# Recognition of an abasic site processing protein by a minibinder

The target is the abasic site processing protein from Actinomycetaceae.

Target sequence: MCGRYATFTRLDEQPGLFDLDVITEDVAARPQNWNVAPTTGVPIIVERYDDGLSREAHLAHWGLLPPWAKDKSFSAKMINARSETVAEKKSFAPSLKKRRCIVPADGYYEWKKVGSAKQPYYISRTDGQPLAFAGLYSWWKDGDAWLLSTTIITKAAEQLADIHERVPVILDQEDFSDWLDPQEENPDAALEIISHPNPDLNAIPVRKDVGKVGVNSPENIVEIPAEDVIG

Starting binder sequence: QDLFGLSEEGLEEEFREEYREFYKDTLVEEAKELKKNGEEFDFDKFFKEFKKEYGRNAFFDLVENMYDELKEFFENL

In silico complex, binder last:
């Protein structure tokens, strides 16, 4: 399960990273977070066609709620969508067709099991570029209000499989426009894009304090000494 | 609330269809499971349990408004 990541690059300070036309105030005001957790508000990037194509960053609840969900608690089970079944699952198939997004990140965390203990790693691109997670979004009506929510698509690991068997699908920049295209409704086009290999990733062992939700410090991504690594 | 340029009416229309597909699939799956186990399908009992679970969902009126049609269909399978 891909359930923790870091967002410390300010989207409005990095022109051209995602070619954003609009960043909502709640995204721009969001503090840097070296420990993003499930069921919290996270930036997503969408395209919409309104008087021309616009690429925009909006705040979404992490944990996708399809319109038929009985209540908000369903979202805790919906933080990832497996690419192998995403086109067939009632929770995700309509979003794969019409409501695709990018979830931007600087890097993410995974825990390697070592006996009864686990060692966290911080995973990022070897070239220093941000991660563009392939995501889906939906809307859920809670009384008179609509809640925007998102999920991150995952696949079987080909890199770093010794750390964890699943990885998020990470898009290359050349795929952003086709993935985000609000007028493309053929799910086969989306499935083709998420079949592309991830960019090259690097993993460094980090402090176990990152395991505690709410521990928000740049020290979370500092490599620990080899003698302190579990395993 | 920004609905990505959609009107609230437009978004409701789209999601009423998505909800309709969900409950139809749920009904069909439940009916198949009961028949597989040799059990009689009682639509009134099914609806009562479904309403208990999903009756607070914003689109539940779609199921409720089609009660008689659904009952007739599933009791004649």
């Amino acid at each position: 399960m891909c359930g923790r990541y870091a967002t410390f690059t300010r989207l409005d300070e990095q022109p051209g990273l995602f070619d954003l036309d609009v960043i909502t105030e709640d995204v721009a005001a969001r503090p840097q977070n070296w420990n993003v957790a499930p069921t919290t508000g996270v930036p997503i990037i969408v395209e919409r066609y309104d008087d021309g194509l616009s690429r925009e960053a909006h705040l979404a609840h992490w944990g996708l709620l399809p319109p038929w969900a009985k209540d908000k608690s369903f979202s805790a089970k919906m933080i990832n969508a497996r690419s192998e079944t995403v086109a067939e699952k009632k929770s995700f198939a309509p979003s794969l067709k019409k409501r695709r997004c990018i979830v931007p990140a600087d890097g993410y965390y995974e825990w390697k099991k070592v006996g009864s203990a686990k060692q966290p790693y911080y995973i990022s691109r070897t070239d220093g570029q941000p991660l563009a997670f392939a995501g889906l979004y939906s809307w859920w009506k809670d009384g008179d209000a609509w809640l925007l929510s998102t999920t991150i698509i995952t696949k079987a690991a080909e890199q770093l499989a010794d750390i964890h068997e699943r990885v998020p699908v990470i898009l290359d920049q050349e795929d952003f426009s086709d993935w985000l295209d609000p007028q493309e409704e053929n799910p086969d086009a989306a499935l083709e894009i998420i079949s592309h290999p991830n960019p090259d990733l690097n993993a460094i062992p980090v402090r176990k304090d990152v395991g505690k939700v709410g521990v928000n410090s740049p020290e979370n991504i500092v490599e620990i000494p080899a003698e302190d690594v579990i395993g | 609330q920004d609905l990505f340029g959609l009107s609230e009416e437009g978004l409701e229309e789209e999601f009423r269809e998505e909800y309709r597909e969900f409950y139809k699939d749920t009904l069909v799956e439940e009916a198949k499971e009961l028949k597989k186990n040799g059990e009689e399908f009682d639509f009134d009992k099914f609806f009562k349990e479904f309403k208990k679970e999903y009756g607070r969902n914003a689109f539940f009126d779609l199921v409720e408004n089609m009660y008689d049609e659904l009952k007739e269909f599933f009791e004649n399978l």

All structures and binding changes described here are computed predictions, not measurements.

## Helix 1 and the target's loops

The first design carries E14P/E18K/D25S in binder helix 1. E14 and E18 form salt bridges with target R99, E18 also rests against target P67 and P94, and D25 touches target K90. Should the binder carry these mutations, its predicted affinity falls sharply. No reliable binding pose emerges. Proline may disrupt the helix and lysine may repel R99, but their effects cannot be separated. The starting binder remains the running best.

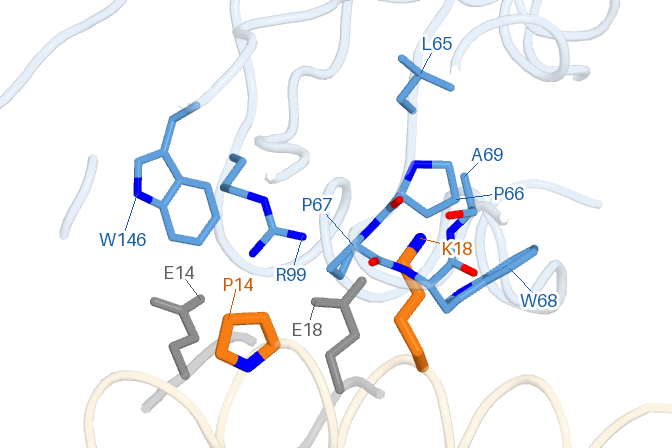
E18K and E14P, overlaid on the earlier pose near target P67 and R99, with old side chains gray, new ones orange and target residues blue. The close-ups each come from a single predicted structure, whose polar contacts are dashed; only those that persist from model to model count as bonds in the text.

In Y19F/A58P, the original tyrosine lies against target W68 and the loop alanine against target K141. What the pair does is boost predicted binding, and it becomes the running best. Both replacements keep those partners, while binder F59 gains contact with target P67 and binder N57 stops leaning on W68. Phenylalanine may suit the tryptophan's nonpolar surface, or proline may usefully stiffen the loop.

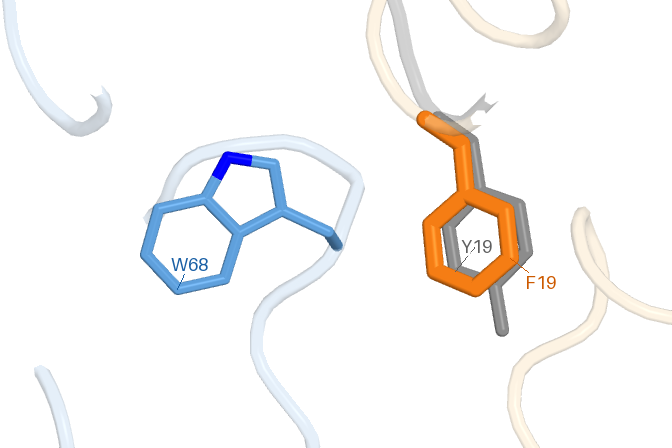
Y19F beside target W68.

F15R/E18Q/N57L alters F15, which nestles among target P67, R99, W139 and W146, along with E18, the partner of R99, and N57, which hydrogen-bonds to the target backbone at P67, W68 and A69. Following these mutations, the modelled complex is less stable. Binder R15 keeps W146 but sits near target K141, Q18 lacks the salt bridge, and L57 trades the hydrogen bonds for contact with target K70. A positive charge beside a lysine, in place of a well-enclosed ring, is one plausible cost.

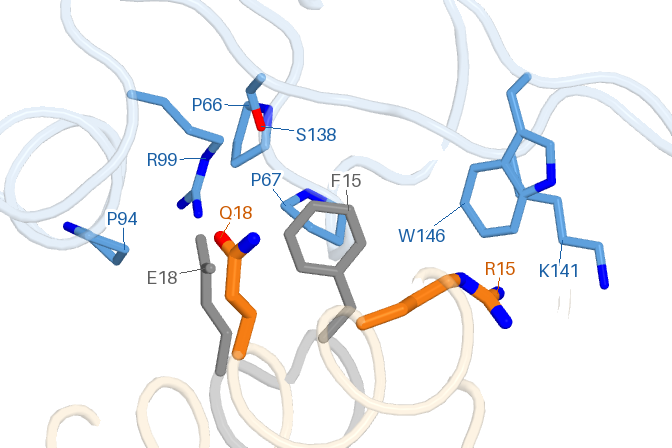
F15R and E18Q among target P67, P94, R99, K141 and W146.

E18L/F22H/E29D replaces E18 at the target's prolines and R99, F22 against target W68 and K90, and E29, which pairs with K90. For this variant, the computed strength of binding shrinks greatly. The binder shifts: L18 now meets W68 and K90, H22 hydrogen-bonds to K90 but leaves W68, and D29 has no lasting partner. Together, the changes seem to loosen the contacts that position the helix.

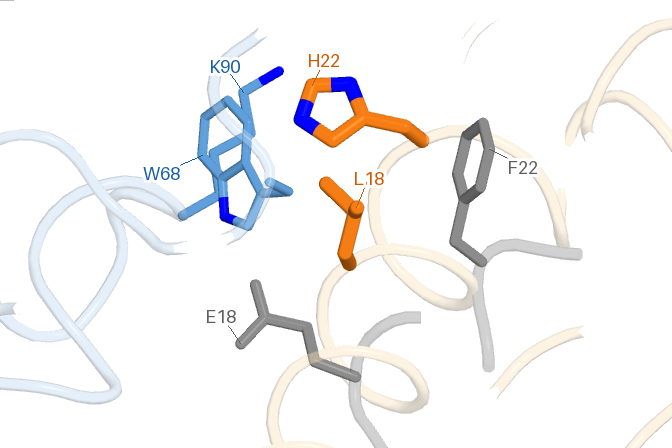
E18L and F22H near target W68 and K90, with the old binder overlaid on the new pose.

Q1M/E18Y/E29I removes the same glutamates, partners of target R99 and K90, and changes Q1, which touches target W146 and hydrogen-bonds to its backbone. The predicted verdict on binding is much worse. Binder M1 touches target W139 instead, Y18 lies by target W68 and K90, and I29 makes no consistent contact. The lost polar links and the bulk of tyrosine may both contribute.

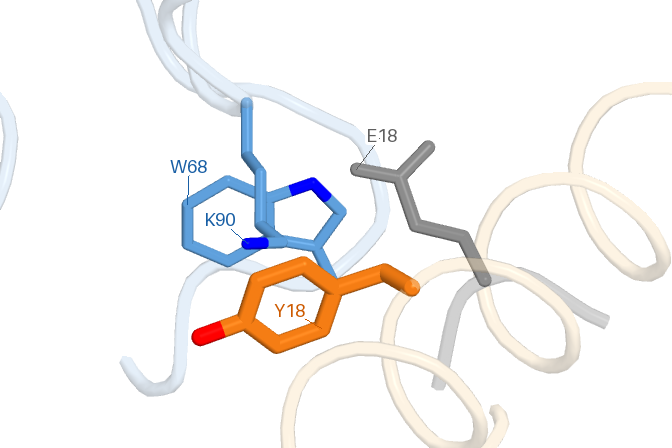
E18Y near target W68 and K90, with the old binder overlaid on the new pose.

## The N-terminal loop and the target's strands

F4L/M66H changes F4, which fits among target V46, H58, Y137, W139 and L148, and M66 in helix 3, which has no regular target contact. The prediction classes this mutant as affinity-reducing. L4 keeps those neighbors except L148, and binder E8 and E14 lose salt bridges to target K141 and K98, respectively. Leucine may fill the site less fully, or histidine may disturb the binder's own fold.

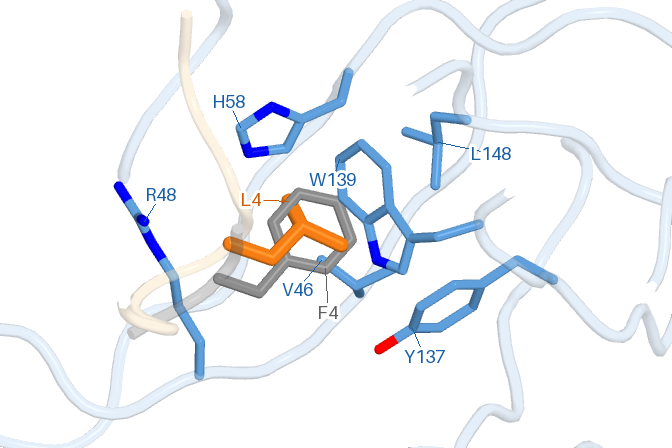
F4L among target V46, H58, Y137, W139 and L148.

D2E/F4L/L11N combines that leucine with changes to D2, which pairs with target R48 near the like-charged E56, and L11, which covers target W139 and W146. Should the binder carry this set, its affinity is expected to fall steeply. Binder E2 still pairs with R48, now near target D50, and L4 reaches all of the phenylalanine's partners, but N11 disengages. Putting a polar amide opposite the tryptophans is a likely source of the loss.

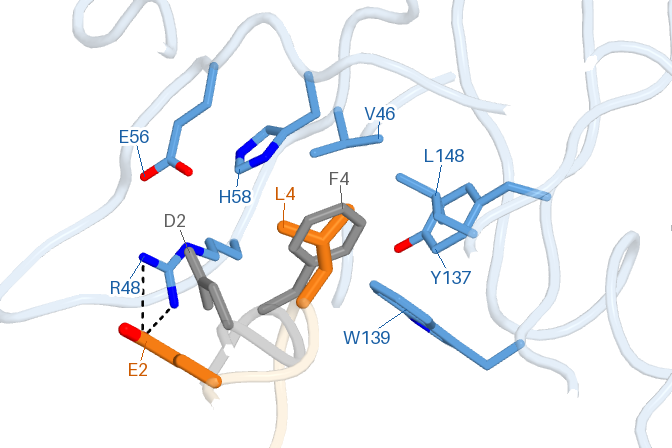
F4L and D2E near target V46, R48, E56, H58 and W139.

## Around target P67 and the tryptophans

In F15M/Y23F/D25A, F15 starts among target P67, R99, W139 and W146, Y23 has no persistent target contact, and D25 adjoins target K90. The predicted effect is a boost in binding, and these mutations join Y19F/A58P in the running best. M15 keeps the proline and tryptophans but not R99, A25 still meets K90, and binder D2 gains target H58. Salt bridges from binder E8 and E14 disappear, suggesting that they are dispensable. Flexible methionine may fit well and alanine may steady the helix, though no mutation can be credited alone.

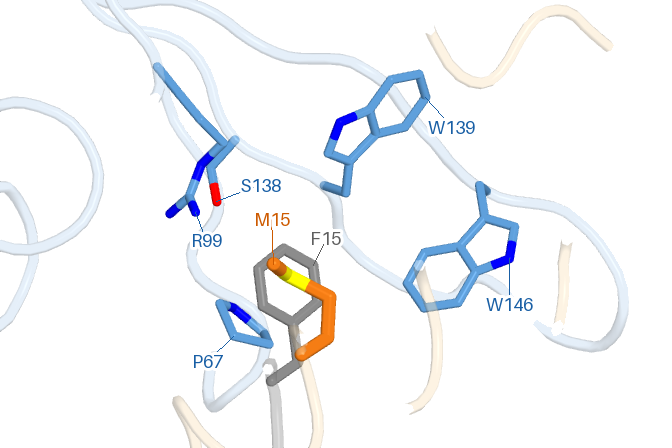
F15M among target P67, R99, W139 and W146.

T26D/N57M/P58Y changes N57, hydrogen-bonded to the backbone of target P67, and T26 and P58, which only graze target K90 and K141, respectively. Following these mutations, the modelled complex is far less stable. M57 lies along target W68, A69 and K70 without the hydrogen bond, Y58 rests on K141 while binder F59 loses it, and D26 remains peripheral. The loop may need asparagine's amide, proline's rigidity, or both.

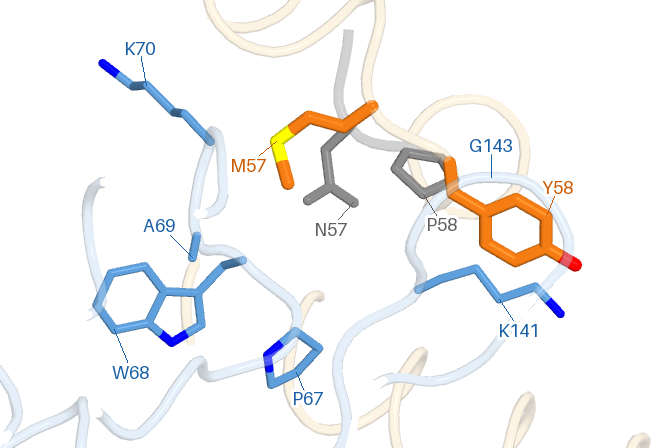
N57M and P58Y near target P67, W68, A69, K70 and K141.

E12Y/M15L/Y54Q replaces E12, paired with target K141, M15, against target P67, W139 and W146, and Y54, against target K70. For this variant, predicted binding strength shrinks. L15 retains methionine's partners, but Y12 merely brushes W146 and Q54 scarcely reaches target W68. Binder N57 also loses its hydrogen bond. The contacts point more toward positions 12 and 54 than toward 15, even though binder E8 takes up the bridge to K141.

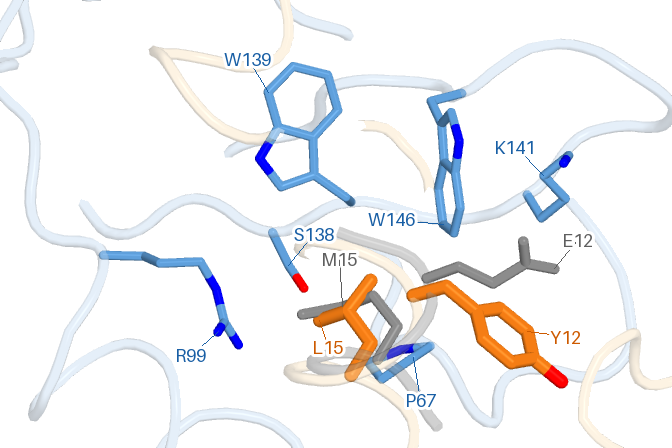
M15L and E12Y near target P67, W139, K141 and W146.

## From the strands to target K90

F4Y/L11F/E18I changes F4 in its hollow on the target's strands, L11 on target W139 and W146, and E18 by target P67, P94 and R99. The computed verdict is that binding worsens greatly. Y4 no longer holds any target residue steadily, F11 keeps only W139, and I18 keeps the prolines without the salt bridge. The largely nonpolar hollow may not accommodate a hydroxyl, although the larger F11 could also displace the loop.

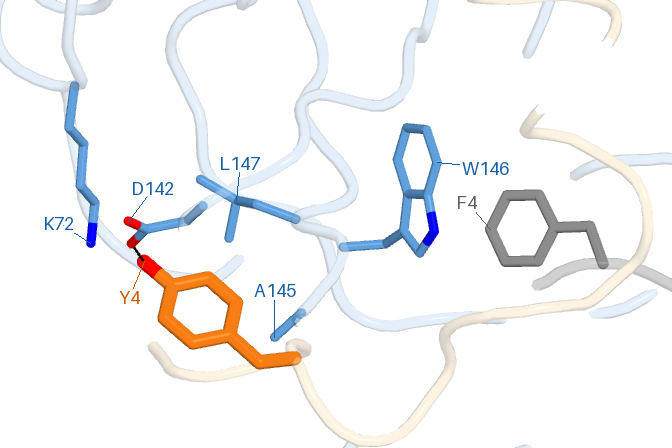
F4Y with target K72, D142, A145, W146 and L147, the old binder overlaid on the new pose.

Q1L/F22I replaces the glutamine bonded to the backbone of target W146 and the ring against target W68 and K90. This mutant is predicted to be strongly affinity-reducing. L1 touches target W139 and W146 without the hydrogen bond. I22 keeps its neighbors, but binder A25 parts from K90 and binder Y54 moves from target K70 to W68. Either the missing bond or the loss of a flat aromatic face could be responsible.

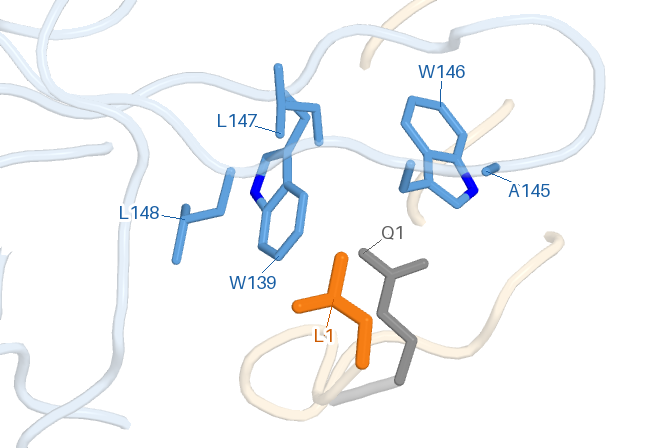
Q1L near target W139 and W146.

F4L/E18V/E49A revisits F4 in the hollow and E18 beside target R99, and changes E49 in helix 2, which has no settled target partner. Should the binder carry these mutations, its predicted affinity holds about steady, and the running best is unchanged. L4 reaches the whole hollow and V18 touches target P67 and P94, while binder E14 pairs with target K98 and R99. The bridge from E18 thus appears replaceable here, perhaps because E14 compensates.

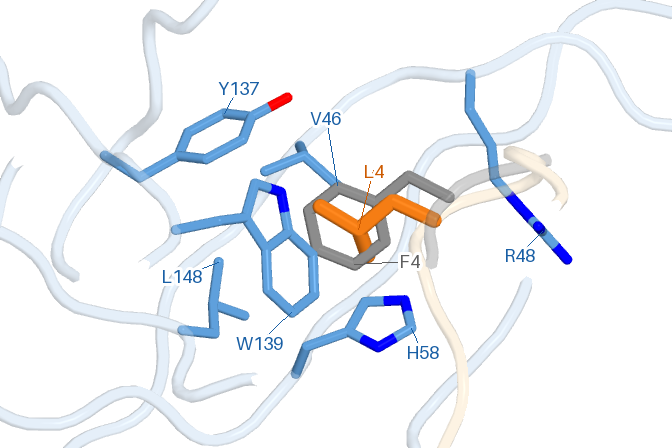
F4L surrounded by target V46, H58, Y137, W139 and L148.

L3F/F4L/L62S swaps the side chains of L3, on target W139 and W146, and F4, in the hollow, and alters L62 in helix 3, which lacks a stable target contact. What this does is boost computed binding, giving a new running best. F3 and L4 keep the partners of their positions, and S62 gains none, so the contacts do not explain the improvement. A ring at position 3 may cover the tryptophans better, but this design does not isolate it.

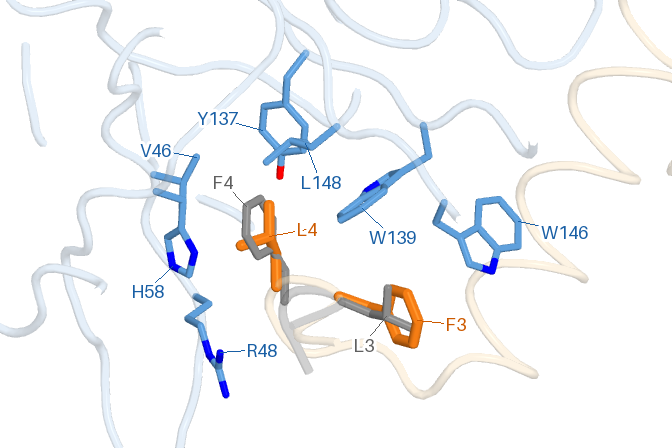
F4L and L3F among target V46, H58, Y137, W139, W146 and L148.

## Helix 1 and the target's basic residues

E8D/E12K/E18P alters E8, hydrogen-bonded to target W146, and E12 and E18, paired with target K141 and R99, respectively. Following these mutations, the complex is predicted to be less stable. D8 keeps the hydrogen bond and pairs with K141, while K12 and P18 retain their packing but form no salt bridges. New links from binder E14 and E17 to target K98 apparently cannot offset those losses or the possible strain of a mid-helix proline.

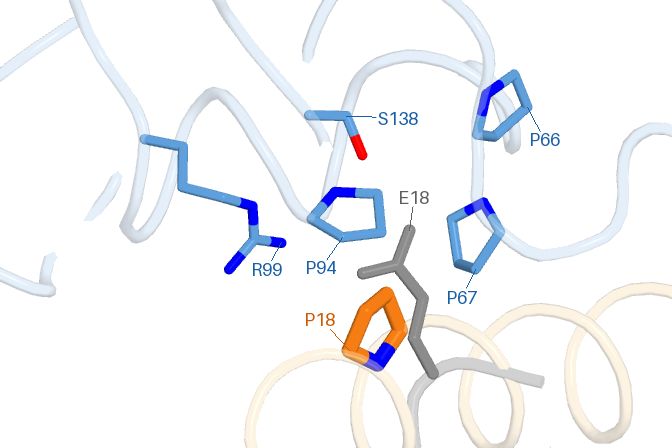
E18P near target P67, P94 and R99.

E18L/F22T changes E18, at target P67, P94 and R99, and F22, at target W68 and K90. For this variant, the modelled strength of binding shrinks greatly. L18 keeps the prolines but loses R99, T22 reaches only W68, and binder A25 also leaves K90. Since valine at position 18 is tolerated in another combination, the small polar threonine is a reasonable suspect.

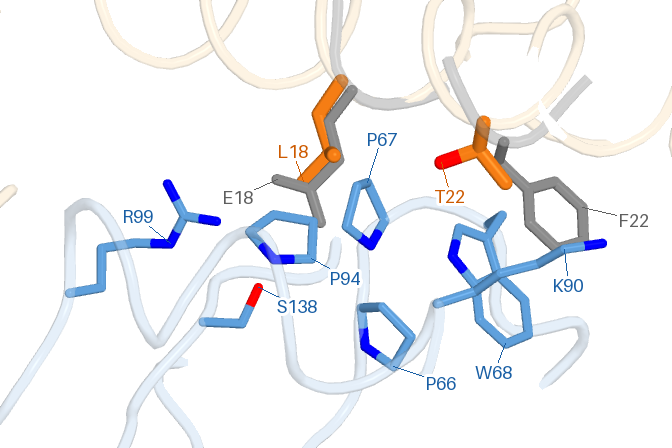
E18L and F22T near target P67, W68, K90, P94 and R99.

## What the target wants from a binder

The best design overall carries L3F/F4L/F15M/Y19F/Y23F/D25A/A58P/L62S. Its interface is confidently modelled, and it is predicted to bind far better than the start.

Final binder sequence: QDFLGLSEEGLEEEMREEFREFFKATLVEEAKELKKNGEEFDFDKFFKEFKKEYGRNPFFDSVENMYDELKEFFENL

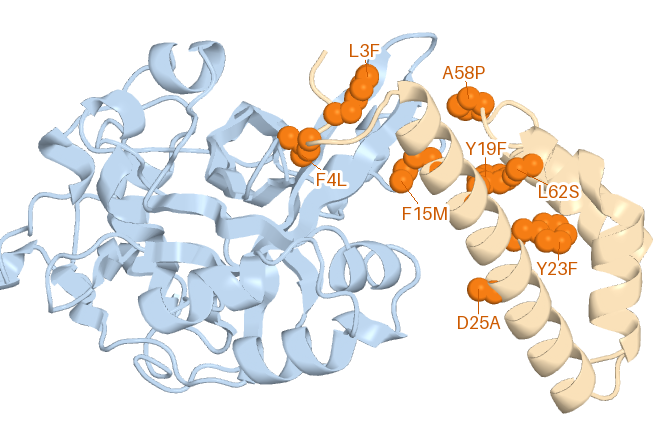
The final complex, with the target pale blue, the binder pale orange and side chains that differ from the start as orange spheres.

The predictions favor a nonpolar cover for target W139 and W146, supplied by binder F3, L11 and M15, with M15 extending to target P67. Binder position 4 fills the neighboring hollow with leucine or phenylalanine. Farther along, the favored designs set F19 and F22 against target W68, and every design that replaces F22 fares far worse, always alongside other mutations.

Around this core, the predictions favor binder Q1 and N57, whose amides can bond to the target backbone, and binder D2, E12, E18, E29 and E53 opposite target R48, K141, R99, K90 and K70, respectively. Not every salt bridge appears essential, and a small nonpolar residue can serve at position 18.

They disfavor designs with tyrosine at binder position 4, polar or charged residues at 11 and 15, nonpolar residues at 1 and 57, or lysine or proline in place of the target-facing glutamates of helix 1. Because the mutations come in groups, each of these preferences remains an inference.